# Substitutions in a nanobody against an OmpR/PhoB-type domain

The target was an OmpR/PhoB-type domain-containing protein from Bacillota.

Target sequence: MEYRRVIVHEQEIALTVKEFDILVLLIMNPGRVFTYEVIMDLVWNEDYTYYSRKAINNHVSNLRKKLKTEPGDPDYIKSVTGIGYKFALP

Starting nanobody, numbered sequentially: ELQLVESGGGLVQAGGSLTVSCAASGRTSDILVMGWSRQAPGKERELVAVITPGIIIFYADTVKGRFTISRDNAKNTLYLQMNSLKPEDTAMYYCAARLDDSNQQPYWGQGTQVTVSG

The two are predicted to dock like this:
């Protein structure tokens, strides 16, 4: 499995390709809400299906856990209920 | 208006090191994401490195382990330390910033040329 290098609090964190691509999509467009359908298209290059939301949510959950290297770290990846995700300040 | 000015480019031998800088002025407190991109002649601009306020840093695979991005918030200056330079690193290096104003295009500097010979 190919990994991407990300550094949080001077610690190197290994992200899967999907986790990294989601992170970059959100960070490079701060404040923009990306719908589940758009995330599936841009990150997976696949059509949105019945199971796509669960797949996206699982990857974001893993990404969030990996980005929290210390207690009290803010969560910059925000859920927009029923719609998708965005990057924003806490 | 936010302004970005790059400096520190130049000619360097393959295997050498160089640091480029980006001085930010204006709306610097609104900056959410900063980064470096590069464009070689006849090629598309490619992302090199990104840094965020949460100290999240990531690099393109092509520069992994060789380049280091850092930011001095007191001086409003972004740095890119480039080690083990290769001729394929030859490009115009651009600083970019994105503000917490989601409808704006990124702010770009004019660029600084890095040329790696050998």
């Amino acid at each position: 499995m190919e990994y991407r290098r990300v550094i949080v609090h001077e610690q190197e964190i290994a992200l899967t390709v999907k986790e990294f691509d989601i992170l970059v999509l959100l960070i490079m467009n701060p404040g923009r809400v990306f719908t589940y359908e758009v995330i599936m298209d841009l990150v997976w290059n696949e059509d949105y299906t019945y199971y796509s939301r669960k797949a996206i949510n699982n990857h974001v959950s893993n990404l969030r856990k990996k980005l929290k290297t210390e207690p009290g770290d803010p969560d910059y990846i925000k859920s927009v209920t029923g719609i998708g995700y965005k990057f924003a300040l806490p | 208006e936010l302004q970005l000015v790059e400096s520190g480019g130049g000619l360097v031998q393959a295997g050498g090191s160089l640091t480029v800088s980006c001085a930010a002025s204006g709306r610097t407190s609104d900056i959410l994401v900063m980064g470096w991109s590069r464009q070689a002649p006849g090629k598309e601009r490619e992302l090199v490195a990104v840094i965020t306020p949460g100290i999240i840093i990531f690099y393109a695979d092509t520069v992994k382990g060789r380049f280091t991005i850092s930011r001095d918030n007191a001086k409003n200056t972004l740095y890119l330390q480039m080690n083990s330079l290769k001729p394929e690193d030859t490009a115009m290096y651009y600083c970019a910033a994105r503000l917490d104003d989601s409808n704006q295009q990124p702010y770009w500097g004019q660029g600084t040329q890095v040329t790696v010979s050998g």

All structures and changes in binding were predicted by computer, and none was measured experimentally.

## L99E

The CDR3 substitution L99E left predicted binding unchanged. Leucine and glutamate both only grazed target Pro30, suggesting that little depended on this side chain. The starting design remained the template, the best design so far.

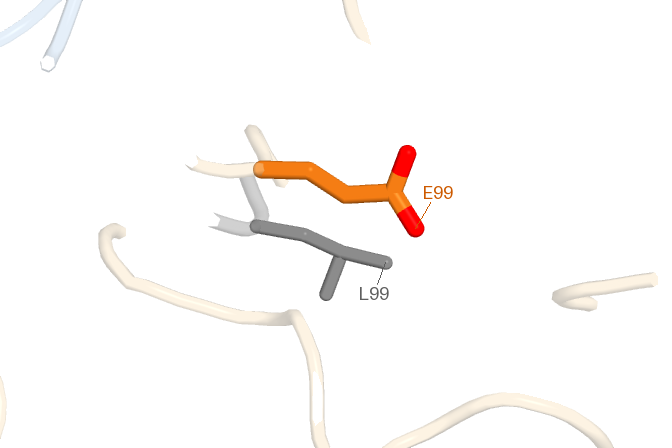
L99E is shown with the old side chain gray and the new one orange, with no target residue (blue in other close-ups) near enough to draw. In every panel, a dashed line is a polar contact in that particular model; the description keeps to bonds found in a majority of the models.

## V33T

In CDR1, V33T was predicted to be tolerated but was not adopted. Valine had rested against target Ile27. The mutant could not be placed reliably, so whether the more polar threonine kept that contact was uncertain.

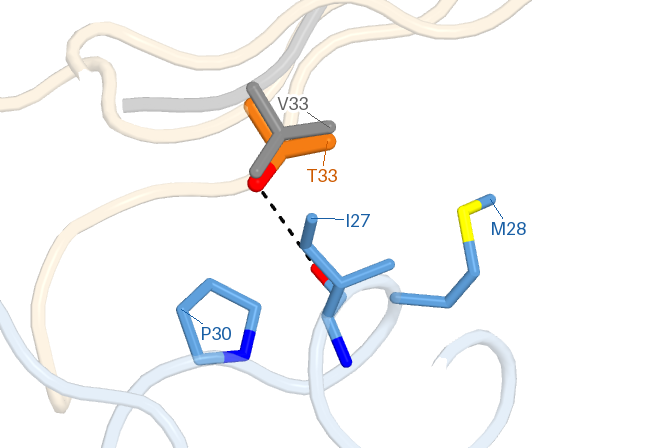
V33T is shown beside target Ile27, Met28 and Pro30.

## V50Y/F58Y/R98I

This triple mutant underperformed in silico. In the template's CDR2, Val50 touched target Met28, while Phe58 covered target Val6, Phe20, Val24 and Ile27. Arg98 in CDR3 hydrogen-bonded to the Met28 backbone. Hydroxyl groups may have suited the hydrophobic surface poorly, but the mutant's pose was uncertain and no single substitution could be blamed.

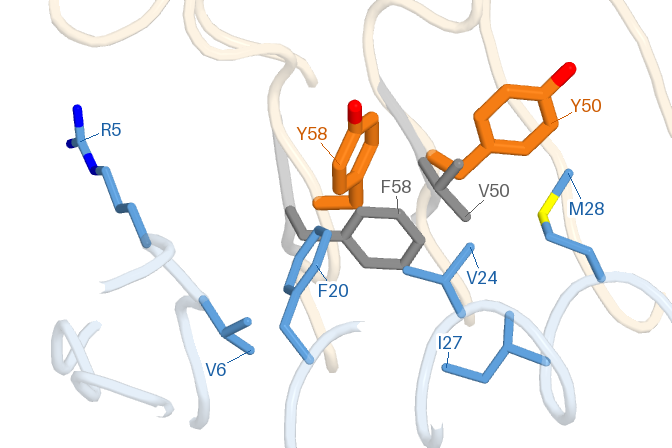
F58Y and V50Y are overlaid on the template's pose near target Phe20, Val24, Ile27 and Met28.

## S102E

Predicted binding was unchanged by S102E in CDR3, and the template stayed. Serine's contact with target Gly31 disappeared, while binder Gln104 gained one with target Arg32, perhaps an even exchange.

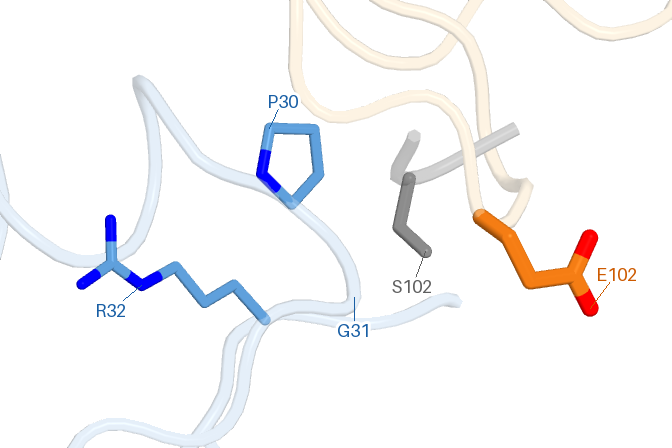
S102E is shown with target Pro30, Gly31 and Arg32.

## T52A/R98G

T52A/R98G improved predicted binding and became the template. Ala52 in CDR2 only brushed target Ile27, where threonine had packed, and Gly98 in CDR3 gave up the hydrogen bond to target Met28. However, binder Val33 now reached target Pro30, and the backbone of binder Pro53 hydrogen-bonded to target Tyr76. Smaller side chains may have let the loops settle differently, though their separate effects were unknown.

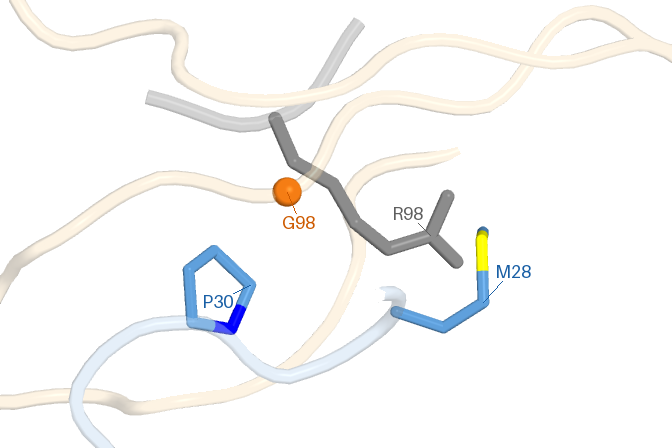
R98G is shown next to target Met28 and Pro30.

## I56V/D100A

Predicted binding was much weaker with I56V/D100A. Ile56 in CDR2 had formed a backbone hydrogen bond with target Ile7, whereas Asp100 in CDR3 only skimmed target Pro30 and Gly31. Trimming the paired strand was a plausible cause, but it was not tested alone, and no dependable pose emerged.

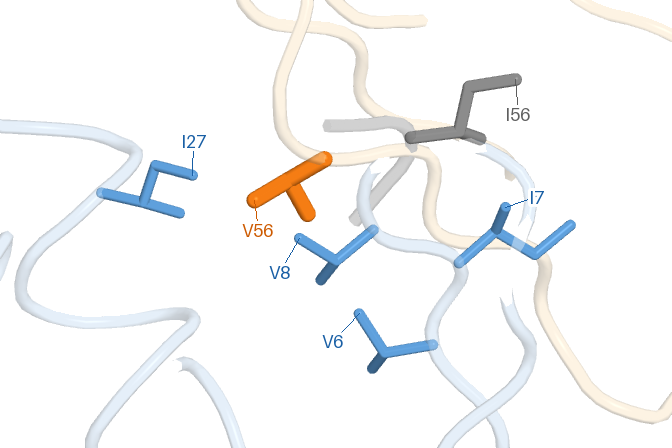
I56V is shown with target Val6, Ile7, Val8 and Ile27.

## F58D

F58D in CDR2 was predicted to be advantageous and was carried forward. By this stage Phe58 packed only against target Phe20. Aspartate instead formed a salt bridge and a backbone hydrogen bond with target Arg5, while binder Ile57 gained contacts with target Val6 and Phe20.

Neighbouring side chains in a strand point in opposite directions. Aspartate probably favored an alignment with position 57 facing the hydrophobic patch and position 58 facing the positively charged arginine.

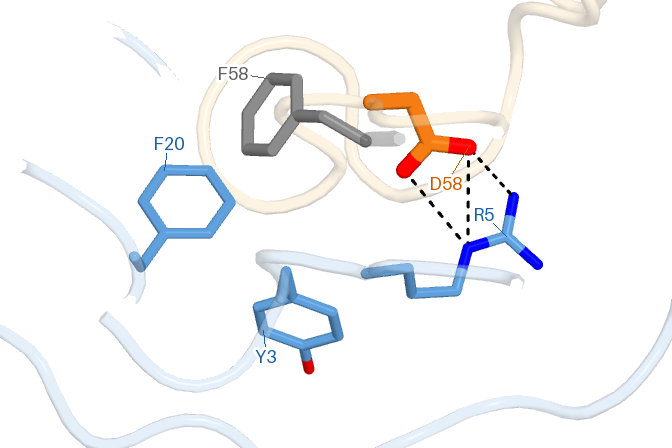
F58D is shown with target Tyr3, Arg5 and Phe20.

## P53V

P53V in CDR2 reduced predicted binding. Valine packed against target Tyr76, which proline had only grazed, and binder Ala52 and Ile55 reached target Phe87 and Leu67, respectively. However, binder Gly54 lost its backbone bond to target His9, and binder Val50 and Ile57 lost hydrophobic contacts. These losses apparently outweighed the gains.

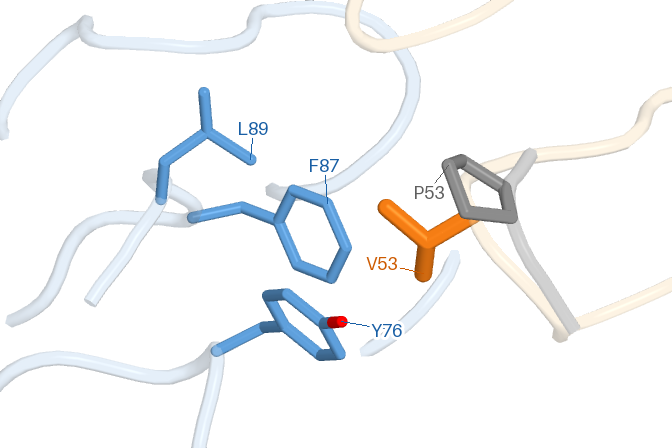
P53V is shown among target Tyr76, Phe87 and Leu89.

## G54S/Y59M

The CDR2 pair G54S/Y59M was predicted to be tolerated, leaving the template as it was. Ser54 preserved the backbone bond to target His9, and Met59 kept contact with target Phe20 and Val24, though not Arg4. A flexible hydrophobic chain thus seemed able to stand in for the ring.

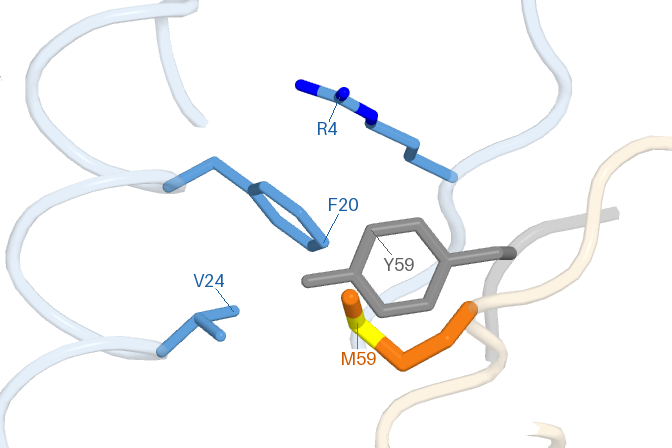
Y59M is shown with target Arg4, Phe20 and Val24.

## S102P

S102P in CDR3 made no clear difference to predicted binding and was not kept. Proline lay more closely against target Gly31 than serine had. Added packing elsewhere may have been offset by lost contacts, including backbone bonds from binder Ala60 and Asp61 to target Tyr3.

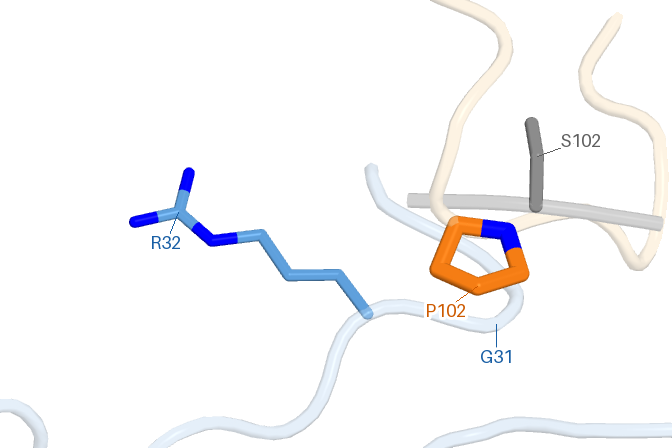
S102P is shown beside target Gly31 and Arg32.

## A52V/D58W

The CDR2 mutant A52V/D58W underperformed the template in silico. Val52 pressed against target Ile27, while Trp58 traded the salt bridge with target Arg5 for contacts with target Val6 and Phe20. The pose shifted, and binder Ile56 lost its backbone bond to target Ile7. The large ring may have pulled the strand out of alignment.

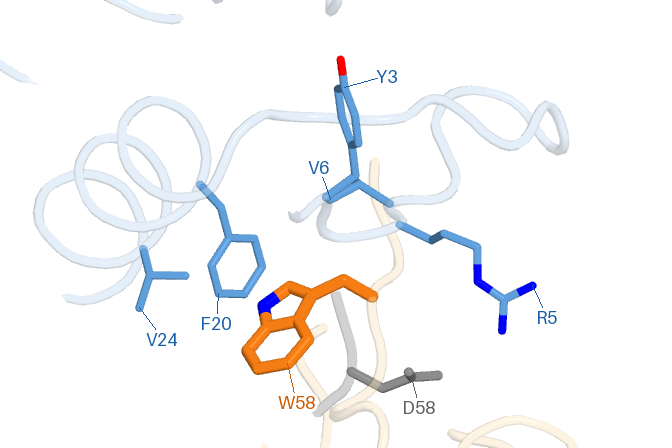
D58W is shown with target Arg5, Val6 and Phe20.

## D100E

With D100E in CDR3, predicted binding was unchanged, as was the template. Aspartate had no consistent partner, and the longer glutamate just reached target Leu89, whose nonpolar side chain offered little to a carboxylate.

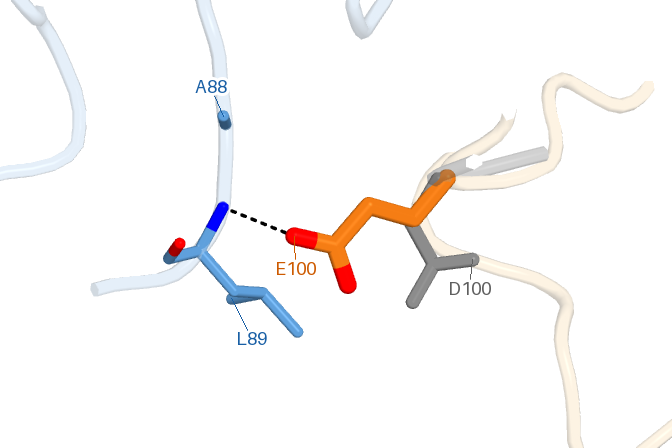
D100E is shown near target Ala88 and Leu89.

## D58M/G98F

Predicted binding was reduced by D58M/G98F. Met58 in CDR2 left target Arg5 for the hydrophobic patch, and Phe98 in CDR3 lay against target Met28 and Pro30. Binder Ile57 and Tyr59 now paired with the backbones of target Ile7 and Arg5, respectively. This suggested that the strand had slipped by one residue, although added bulk at position 98 could also have mattered.

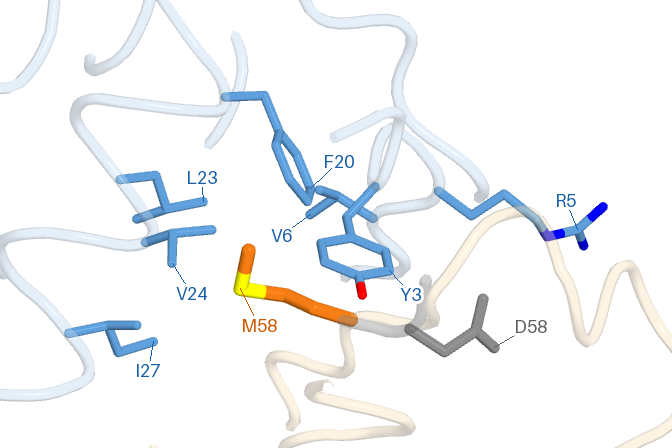
D58M is shown with target Arg5, Val6, Phe20, Leu23, Val24 and Ile27.

## I57H

I57H in CDR2 was predicted to be severely damaging. Isoleucine had nestled among target Val6, Phe20, Leu23, Val24 and Ile27, and the mutant had no reliable placement. Histidine's flat, polar ring probably fitted this hydrocarbon surface poorly.

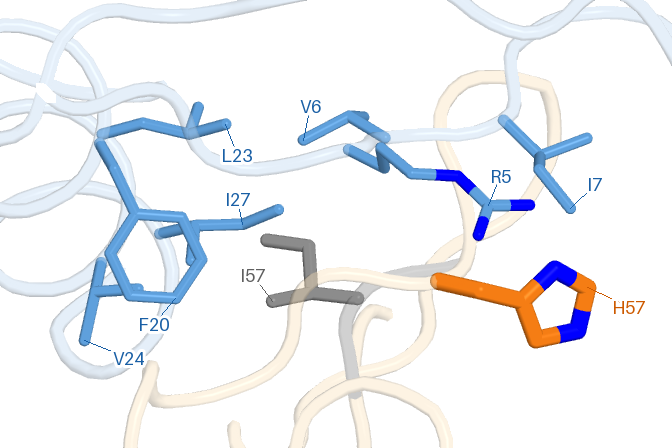
I57H is shown amid target Val6, Phe20, Leu23, Val24 and Ile27.

## L32A/Y59F/D100F

L32A/Y59F/D100F outperformed the template in silico and replaced it. In CDR1, Ala32 kept contact with target Pro30 but released Phe87 and Leu89. In CDR2, Phe59 retained target Phe20 and Val24. In CDR3, Phe100 packed against target Pro30, Ala88 and Leu89, where aspartate had found no lasting partner. The ring may have used space freed by Leu32, but no substitution was tested alone.

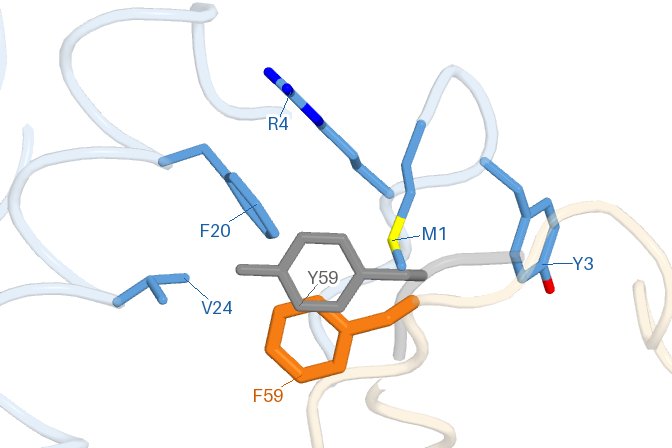
Y59F is shown with target Tyr3, Arg4, Phe20 and Val24.

## A52K/I57W/F100I

Predicted binding was greatly reduced by A52K/I57W/F100I. All three binder positions had made hydrophobic contacts, including Ala52 with target Ile27, Ile57 with target Phe20 and Leu23, and Phe100 with target Leu89. A buried charge, crowding or lost ring packing could each have contributed, but the pose was too uncertain to tell.

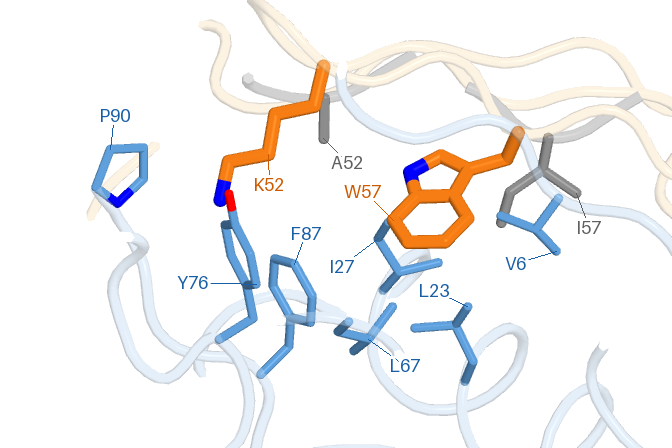
I57W and A52K are shown with target Val6, Leu23, Ile27 and Phe87.

## I56L/F59Y/G98A

The mutant I56L/F59Y/G98A had far weaker predicted binding. In CDR2, Leu56 still paired with target Ile7, and Tyr59 still touched target Phe20 and Val24. Ala98 in CDR3 packed against target Pro30, while binder Phe100 lost that contact and binder Ala52 lost target Ile27. These modest differences did not readily explain so large a decline.

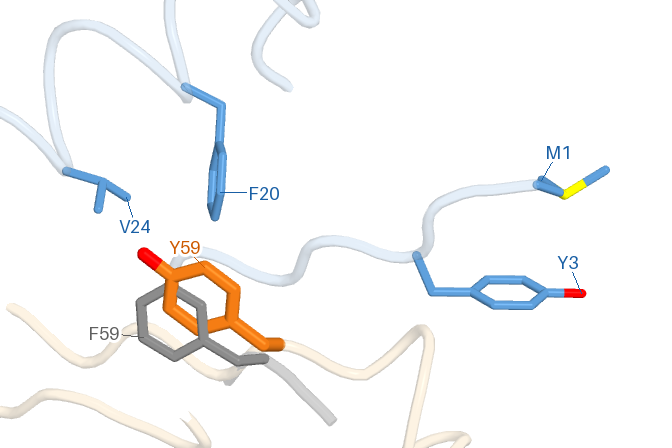
F59Y is shown with target Met1, Tyr3, Phe20 and Val24.

## P53V

Repeated on the current template, P53V gave stronger predicted binding and was kept. Proline's backbone bond to target Tyr76 and contact with target Leu89 gave way to valine packing against Tyr76 and Phe87. Binder Ala52 also reached Phe87, and binder Ile55 met target Val8 and Leu67.

Binder Gly54 again lost its bond to target His9, so that loss alone could not explain the earlier decline. The templates differed by L32A/Y59F/D100F, which may have reshaped nearby packing in valine's favor.

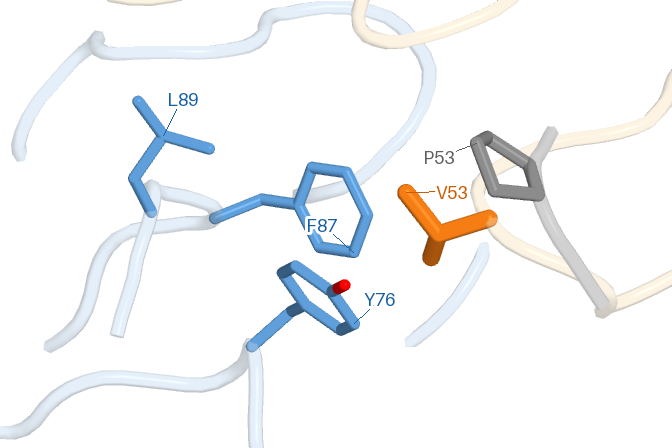
P53V is shown beside target Tyr76, Phe87 and Leu89.

## D58F

The CDR2 reversion D58F was predicted to be damaging. Aspartate had made backbone bonds with target Arg4 and Arg5 and a salt bridge with Arg5. Phenylalanine turned to target Val6, Phe20, Val24 and Ile27, and the pose shifted. Like tryptophan and methionine here, it probably competed with binder Ile57 for the same patch.

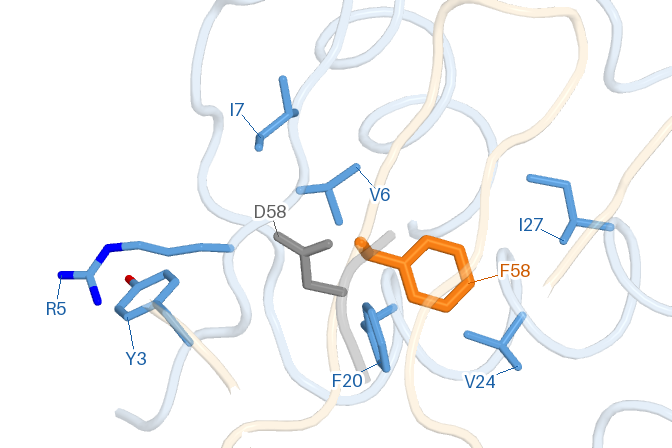
D58F is shown with target Arg5, Val6, Phe20, Val24 and Ile27.

## The final design

The best design carried L32A/T52A/P53V/F58D/Y59F/R98G/D100F. Its predicted binding was far stronger than that of the start, and its interface was modelled with confidence.

Final sequence: ELQLVESGGGLVQAGGSLTVSCAASGRTSDIAVMGWSRQAPGKERELVAVIAVGIIIDFADTVKGRFTISRDNAKNTLYLQMNSLKPEDTAMYYCAAGLFDSNQQPYWGQGTQVTVSG

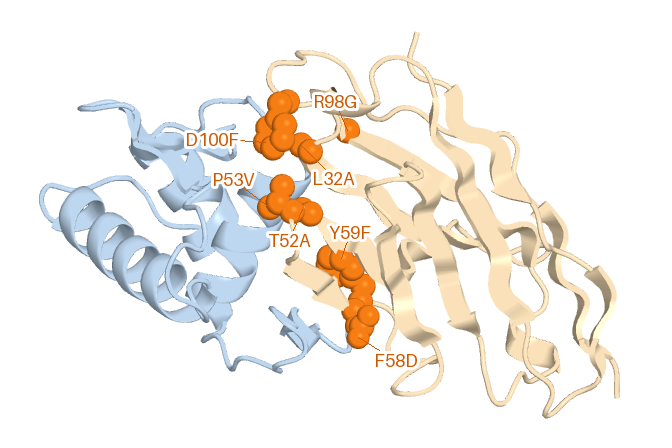
The final complex is shown with the target pale blue, the binder pale orange and the changed side chains as orange spheres.

## What the predictions favored

The predictions favored a CDR2 strand paired with the target's N-terminal segment, through backbone bonds from binder Ile56, Asp58 and Phe59. Position 57 suited an aliphatic side chain facing target Phe20, Leu23 and Ile27. Position 58 suited an acidic one facing target Arg5, and position 59 a hydrophobic one against target Phe20 and Val24.

A second target surface, around Pro30, Tyr76, Phe87 and Leu89, took hydrophobic packing from binder Val53 and Phe100, alongside small residues at binder positions 32, 52 and 98. Most of this evidence came from combined substitutions, and Val53 helped only in the later template.

The predictions argued against histidine at position 57 and large hydrophobic residues at 58. Mutants that replaced Ile56 or enlarged Ala52 or Gly98 also underperformed, though always with other substitutions present.